Student: The target is a polyketide cyclase from Devosiaceae, and the site spans several strands and their neighbouring loops.

Target sequence: MFPSRTISLVIERPCAEVYAFLADPRTLAQWTEGLLHEPLIALDTWTWTTAHDGQPVVIHFTPPNQHGVLDIRLDLVDLIERHYRVRVFTNGTATELCCTVLQSAGEDDAHFASECEWLRTDLKLLKTFLEARSV

Starting minibinder: SPEAERILARMREVREEIRAIKARNPGFNRDIIFRFAEALRAQGRERASAREFRRFLNENGFETEADRERVARLKAEFRELRERYEAL

Predicted starting complex, target first:
Amino acid sequence: MFPSRTISLVIERPCAEVYAFLADPRTLAQWTEGLLHEPLIALDTWTWTTAHDGQPVVIHFTPPNQHGVLDIRLDLVDLIERHYRVRVFTNGTATELCCTVLQSAGEDDAHFASECEWLRTDLKLLKTFLEARSV
Amino acid sequence: SPEAERILARMREVREEIRAIKARNPGFNRDIIFRFAEALRAQGRERASAREFRRFLNENGFETEADRERVARLKAEFRELRERYEAL
């Protein structure tokens, strides 16, 4: 059994809007500071590459679906894989977003803790970014 | 279990050595992503598989054959360790 962290928050926007924004791989660079730097390059429709911490990574996006599933999987070429298990669903007029991550086999505790803090920061930026947009 | 802990400890060591080798090889920086995109354009292509990209990184990310071979051995060891851990 590996340690896990779940972060949830409410975004004061309709769920269809939040889902549409997050389902588009091209928007990832607009709200993350812990994940992305240029370049973000498509290998295929749902498979992209970028640099993370100066190292190339492969990003696997979840194709569009009707279940609010927005998982993102990072394949770090040094054998570490990070799977962000993301769900969005309606909460009144707003959206509930939940993200769960598991510590990878062979990942040390300090690295996992640091990644979780970056995830929390990025999700707060996402909330701020979406709530500040003009409709 | 003590065996599980030993496997995980070795997996961490393997990962650390791979990271140290990558730090010595500037080919594992963001410029290699641009080089791959240029290689695709030279072939008249816009798309590639993740496997094709990983092969490009392995073939073009190392300054010495020794580093490339060492990383390949470390990746094989990591895979074996993961299989052993999952079999517990």

How do they meet?

Tutor: All structures and outcomes here are computed, not measured. Binder I33, F36, F53 and L57 cover a largely hydrophobic patch that includes target I41, L43, P56 and V58. Binder helices 1 and 4 reach target F2 and L79.

Student: How does A37F fare against the starting design?

Tutor: It is predicted to fare far worse. Binder A37, in helix 2, has no steady target contact, and the variant has no reliable placement on the target. There may be no room for a ring.

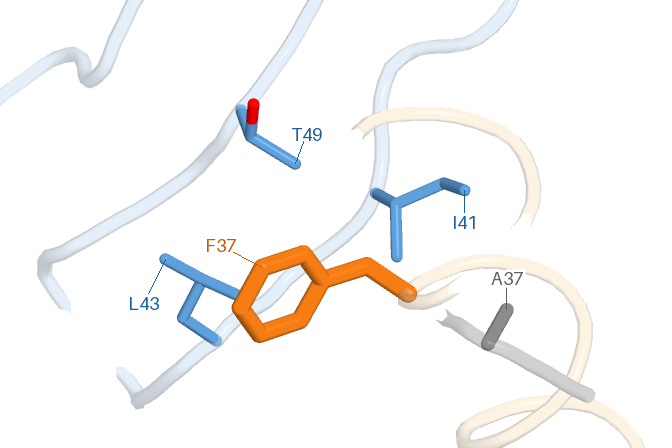
A37F is overlaid on the earlier pose near target I41, L43 and T49, with the old side chain gray, the new one orange and target residues blue. Here and below, any dashes link polar atoms that lie close in one sampled model; only those that persist from model to model count as bonds in the text.

Student: Would F53L+F78M tighten or loosen the grip?

Tutor: Loosen it, by prediction. Binder F53 in helix 3 rests on target L43, T49, P56 and V58, and binder F78 in helix 4 on target L79. The variant's pose is uncertain. Losing aromatic surface may matter, but neither edit can be blamed alone.

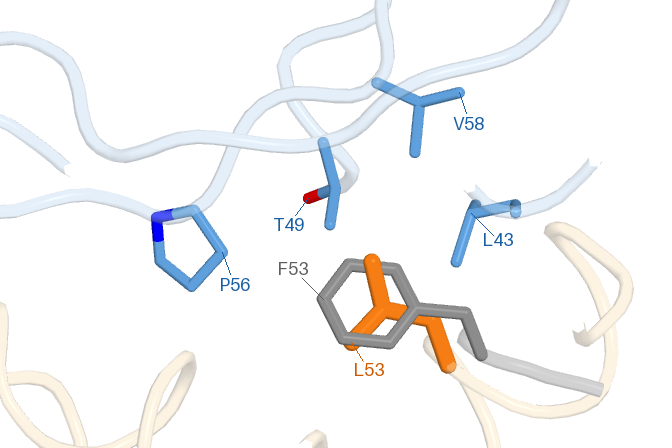
F53L is shown with target L43, T49, P56 and V58.

Student: Where does F28D+F34V stand relative to the running best?

Tutor: Behind it in predicted binding. Binder loop residue F28 hydrogen-bonds through its backbone to target Q55, and binder F34 in helix 2 meets target P39. No dependable pose emerges, so contacts can't separate the two edits.

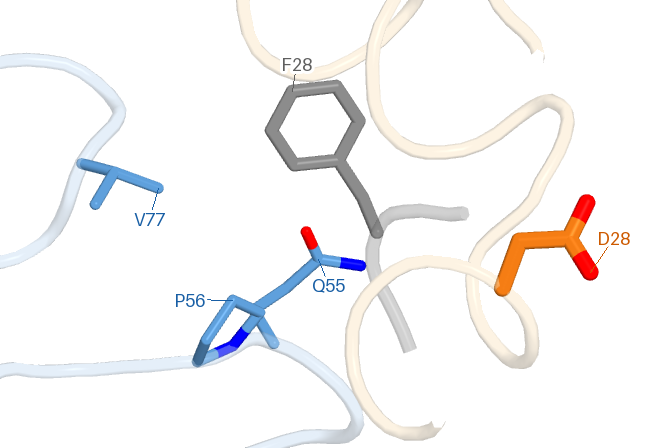
F28D is overlaid on the earlier pose near target Q55, P56 and V77.

Student: How does binding shift, if at all, with I33K?

Tutor: Predicted binding shifts downward. Binder I33, in helix 2, nestles among target I41, T50, A51 and P56. The candidate can't be placed confidently, perhaps because burying a charge there is costly.

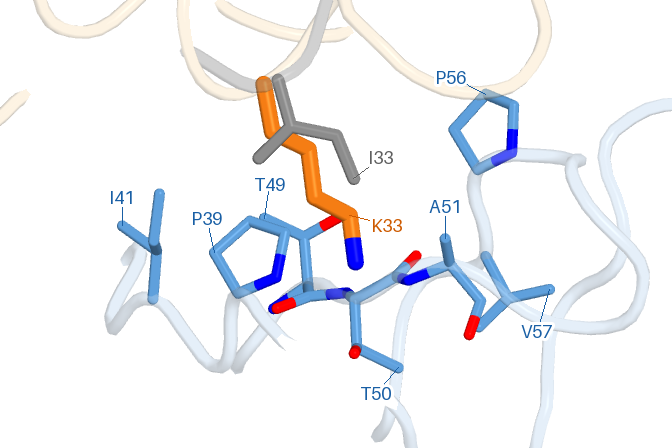
I33K is overlaid on the earlier pose near target I41, T50, A51 and P56.

Student: How does R12K fare?

Tutor: Better in the predictions, so it becomes the running best. In helix 1, the arginine touches target G106, whereas the lysine lies against target D108 and forms a salt bridge with it. Binder I32 also gains target P56. Reaching D108 may be what helps.

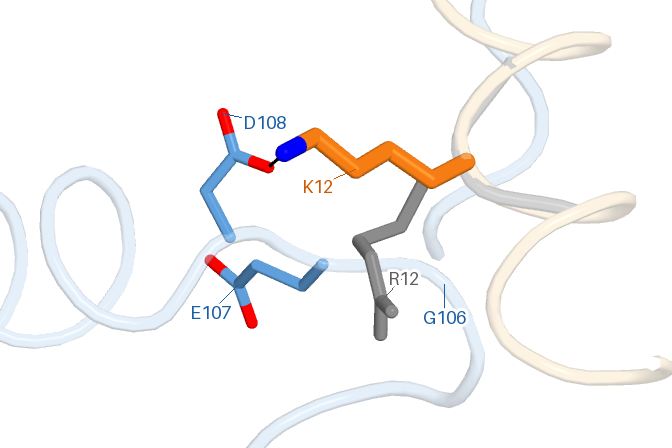
R12K is shown with target G106, E107 and D108.

Student: Would F53L alone tighten or loosen the grip?

Tutor: It is expected to loosen it. Leucine keeps target T49 but gives up L43, P56 and V58, and binder R54 loses its salt bridge to target D75. The ring seems to span these strands as leucine cannot.

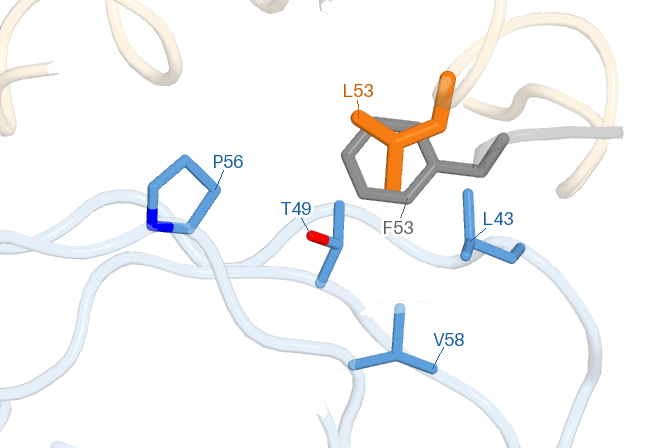
F53L is shown beside target L43, T49, P56 and V58.

Student: Where does R47E stand?

Tutor: Behind the running best, as modelled. Either side chain in this binder loop touches target D44, but glutamate puts one negative charge beside another, so repulsion is a likely cause.

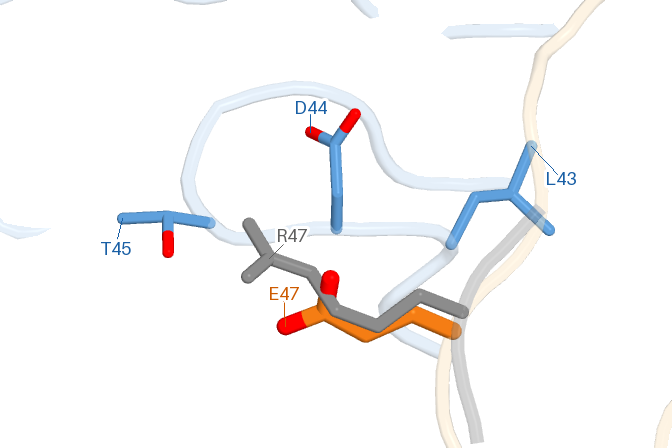
R47E is shown with target L43, D44 and T45.

Student: How does binding shift with K22L?

Tutor: Upward, by prediction, and the edit is carried forward. In helix 1, lysine hydrogen-bonds to the backbone of target V77, while leucine only grazes target Q55 and V77. Elsewhere, binder R19 gains a salt bridge to target D53 and binder R30 a hydrogen bond to target H37's backbone, though the bridge to target D75 goes. Leucine's own contacts don't explain the gain.

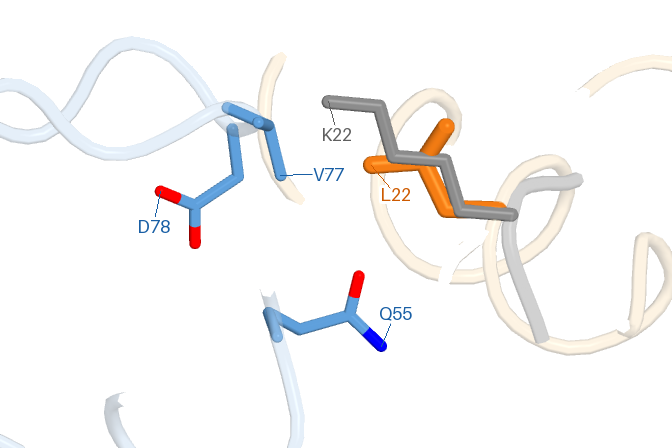
K22L is shown with target Q55, V77 and D78.

Student: How does I18V fare?

Tutor: Far worse, in the predictions. Binder I18 in helix 1 touches target D78 and L79, and valine keeps only L79. The links to target D53 and H37 also disappear, although the D75 bridge returns. One missing carbon may change how the helix sits.

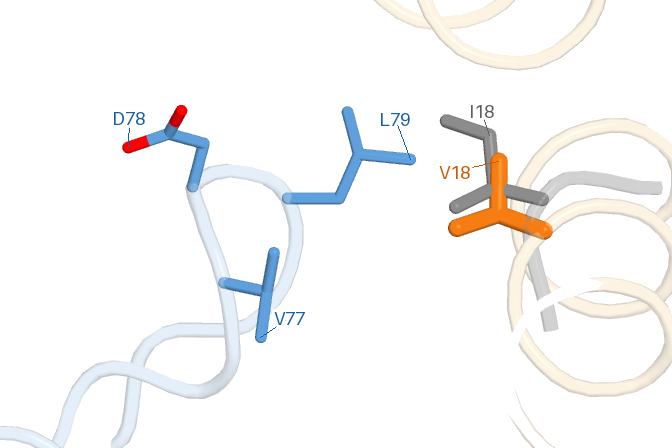
I18V is shown with target V77, D78 and L79.

Student: What does F34S do to the grip?

Tutor: It loosens the predicted grip greatly. The ring lies against target P39 and I41, whereas serine makes no lasting contact, and binder A50 loses target V58. A small polar group probably leaves the patch under the ring uncovered.

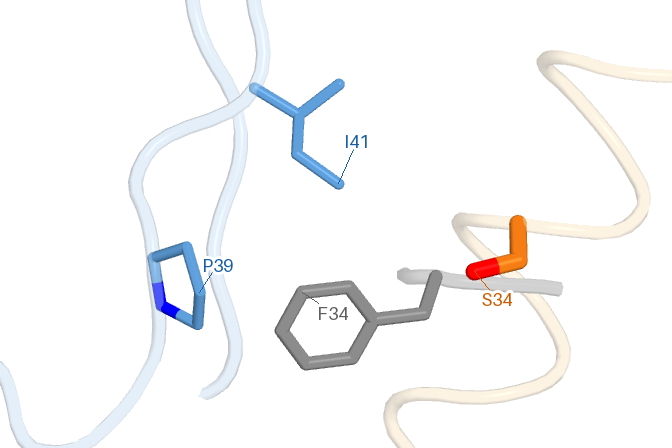
F34S is shown with target P39 and I41.

Student: Where does L22I stand?

Tutor: Its computed binding is behind the running best. Isoleucine settles against target V77 and the D75 bridge returns, but binder K12 stops packing against target D108, and the links to target D53 and H37 go. Branching nearer the backbone may nudge helix 1.

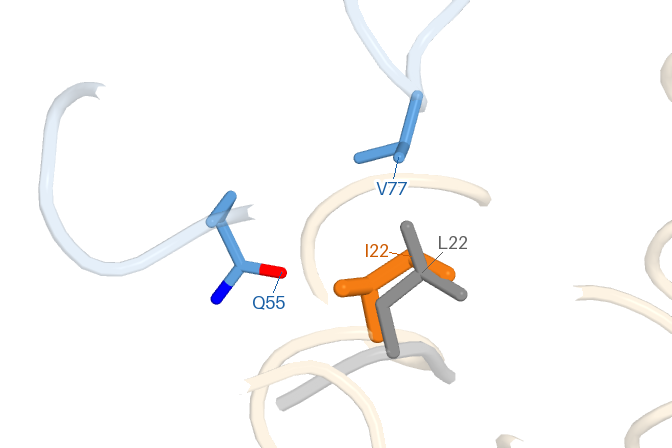
L22I is shown with target Q55 and V77.

Student: Does binding shift with R30I?

Tutor: Predicted binding stays about level, so R30 is kept. In helix 2, arginine bonds to target H37's backbone and touches P39, while isoleucine meets target A51 instead. That contact may offset the losses, or the hydrogen bond may be worth little.

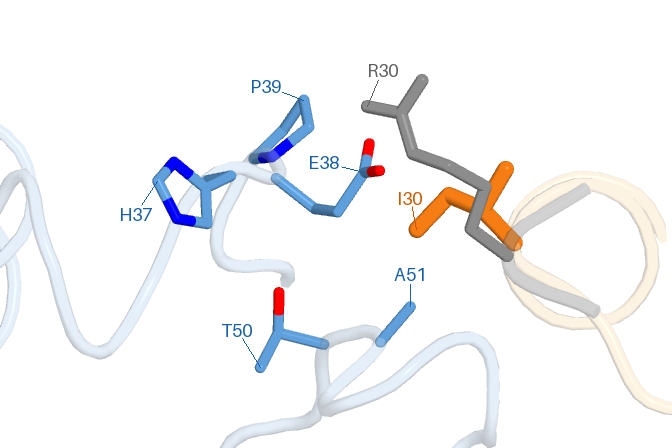
R30I is shown with target H37, P39 and A51.

Student: How does F34T fare?

Tutor: It is predicted to fare worse. Like serine, threonine fails to hold target P39 and I41, and binder I32 slips off target P56. Both edits suggest that this position needs a large hydrophobic side chain.

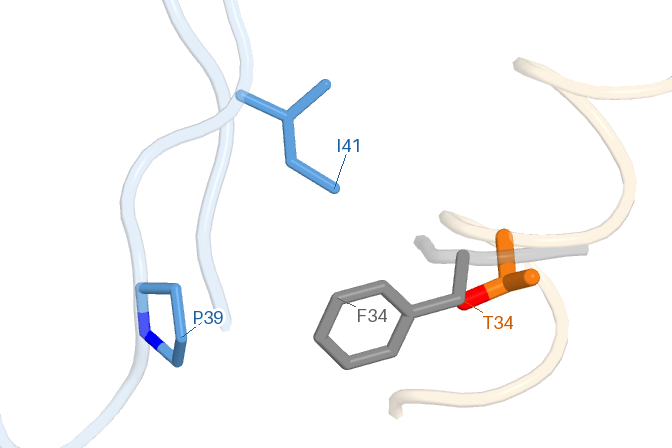
F34T is shown with target P39 and I41.

Student: Would K12Q+A50V tighten or loosen the grip?

Tutor: Tighten it, as modelled, and both edits join the running best. Glutamine stays against target G106 and D108 without the salt bridge. In helix 3, valine keeps alanine's contact with target V58 and adds T47. Binder L22 gains target L76, and binder R54 regains target D75. This candidate alone can't divide the credit.

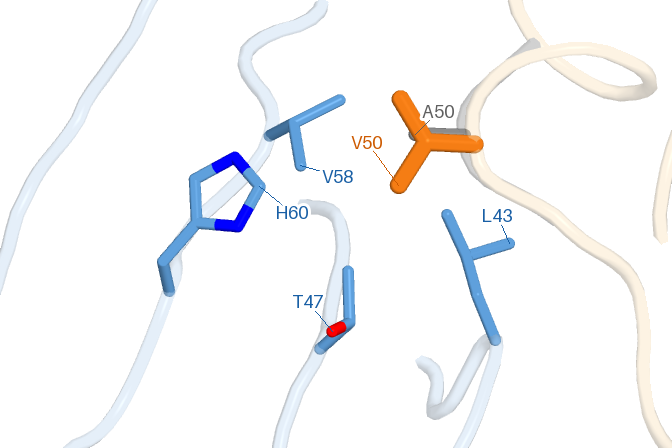
A50V is shown with target L43, T47, V58 and H60.

Student: Where does the reversal Q12K stand?

Tutor: Behind the running best, by prediction. Lysine restores the salt bridge to target D108 but lacks glutamine's packing against it. With binder V50 present, glutamine is therefore preferred, perhaps because fit matters more here than charge.

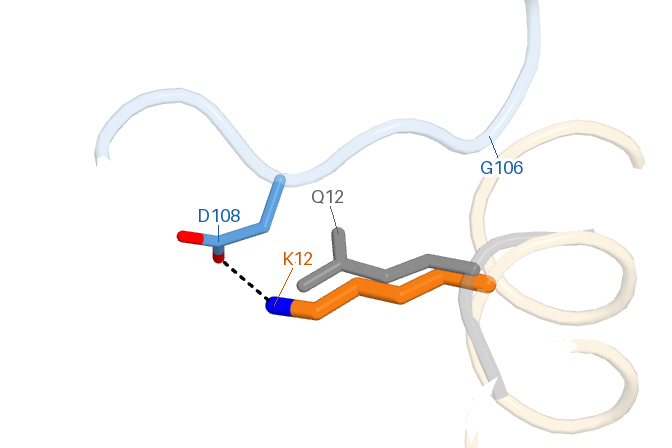
Q12K is shown with target G106 and D108.

Student: How does binding shift with N29Q+R47E?

Tutor: Predicted binding shifts sharply downward. Binder loop residue N29 brushes target G54 and P56, and glutamine brushes only G54. Binder R47 now forms a salt bridge with target D44, which glutamate loses, just skimming target A42. Repulsion fits the earlier R47E result, but N29Q may contribute.

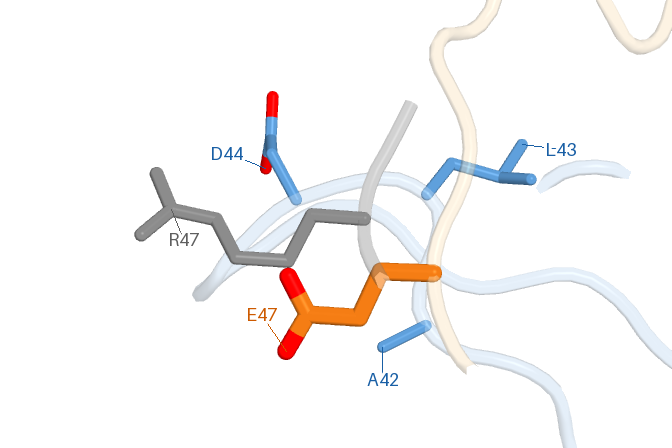
R47E is shown with target A42, L43 and D44.

Student: Which design is best overall?

Tutor: The one with R12Q+K22L+A50V, which is predicted to bind far better than the start and has a confidently modelled interface.

Final sequence: SPEAERILARMQEVREEIRAILARNPGFNRDIIFRFAEALRAQGRERASVREFRRFLNENGFETEADRERVARLKAEFRELRERYEAL

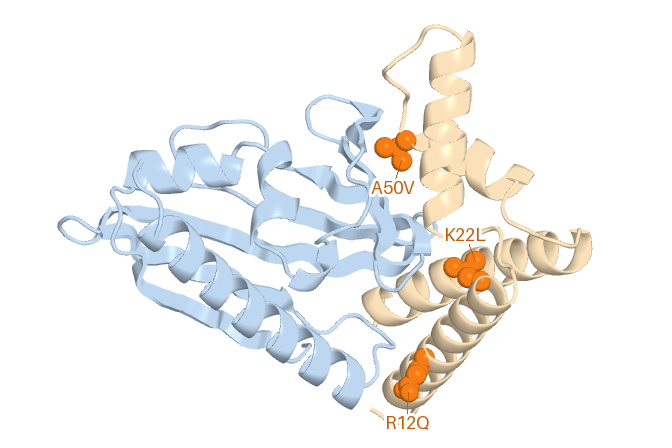
The final complex shows the target in pale blue and the binder in pale orange, with the side chains of R12Q+K22L+A50V as orange spheres.

Student: What does this target want from a binder?

Tutor: The predictions favor a hydrophobic centre: binder I33 against target I41, A51 and P56, an aromatic F34 on target P39, and an aromatic F53 across target L43, T49 and V58. Binder V50 extends that surface, though its separate benefit is unproven. In helix 1, they favor glutamine at 12 beside target D108, isoleucine at 18 and leucine at 22. At the edges, binder R47 and R54 pair with target D44 and D75, while binder position 30 accepts arginine or isoleucine.

They disfavor a bulky ring at binder position 37, lysine at 33, an acid at 47, and smaller side chains at 18, 34 or 53.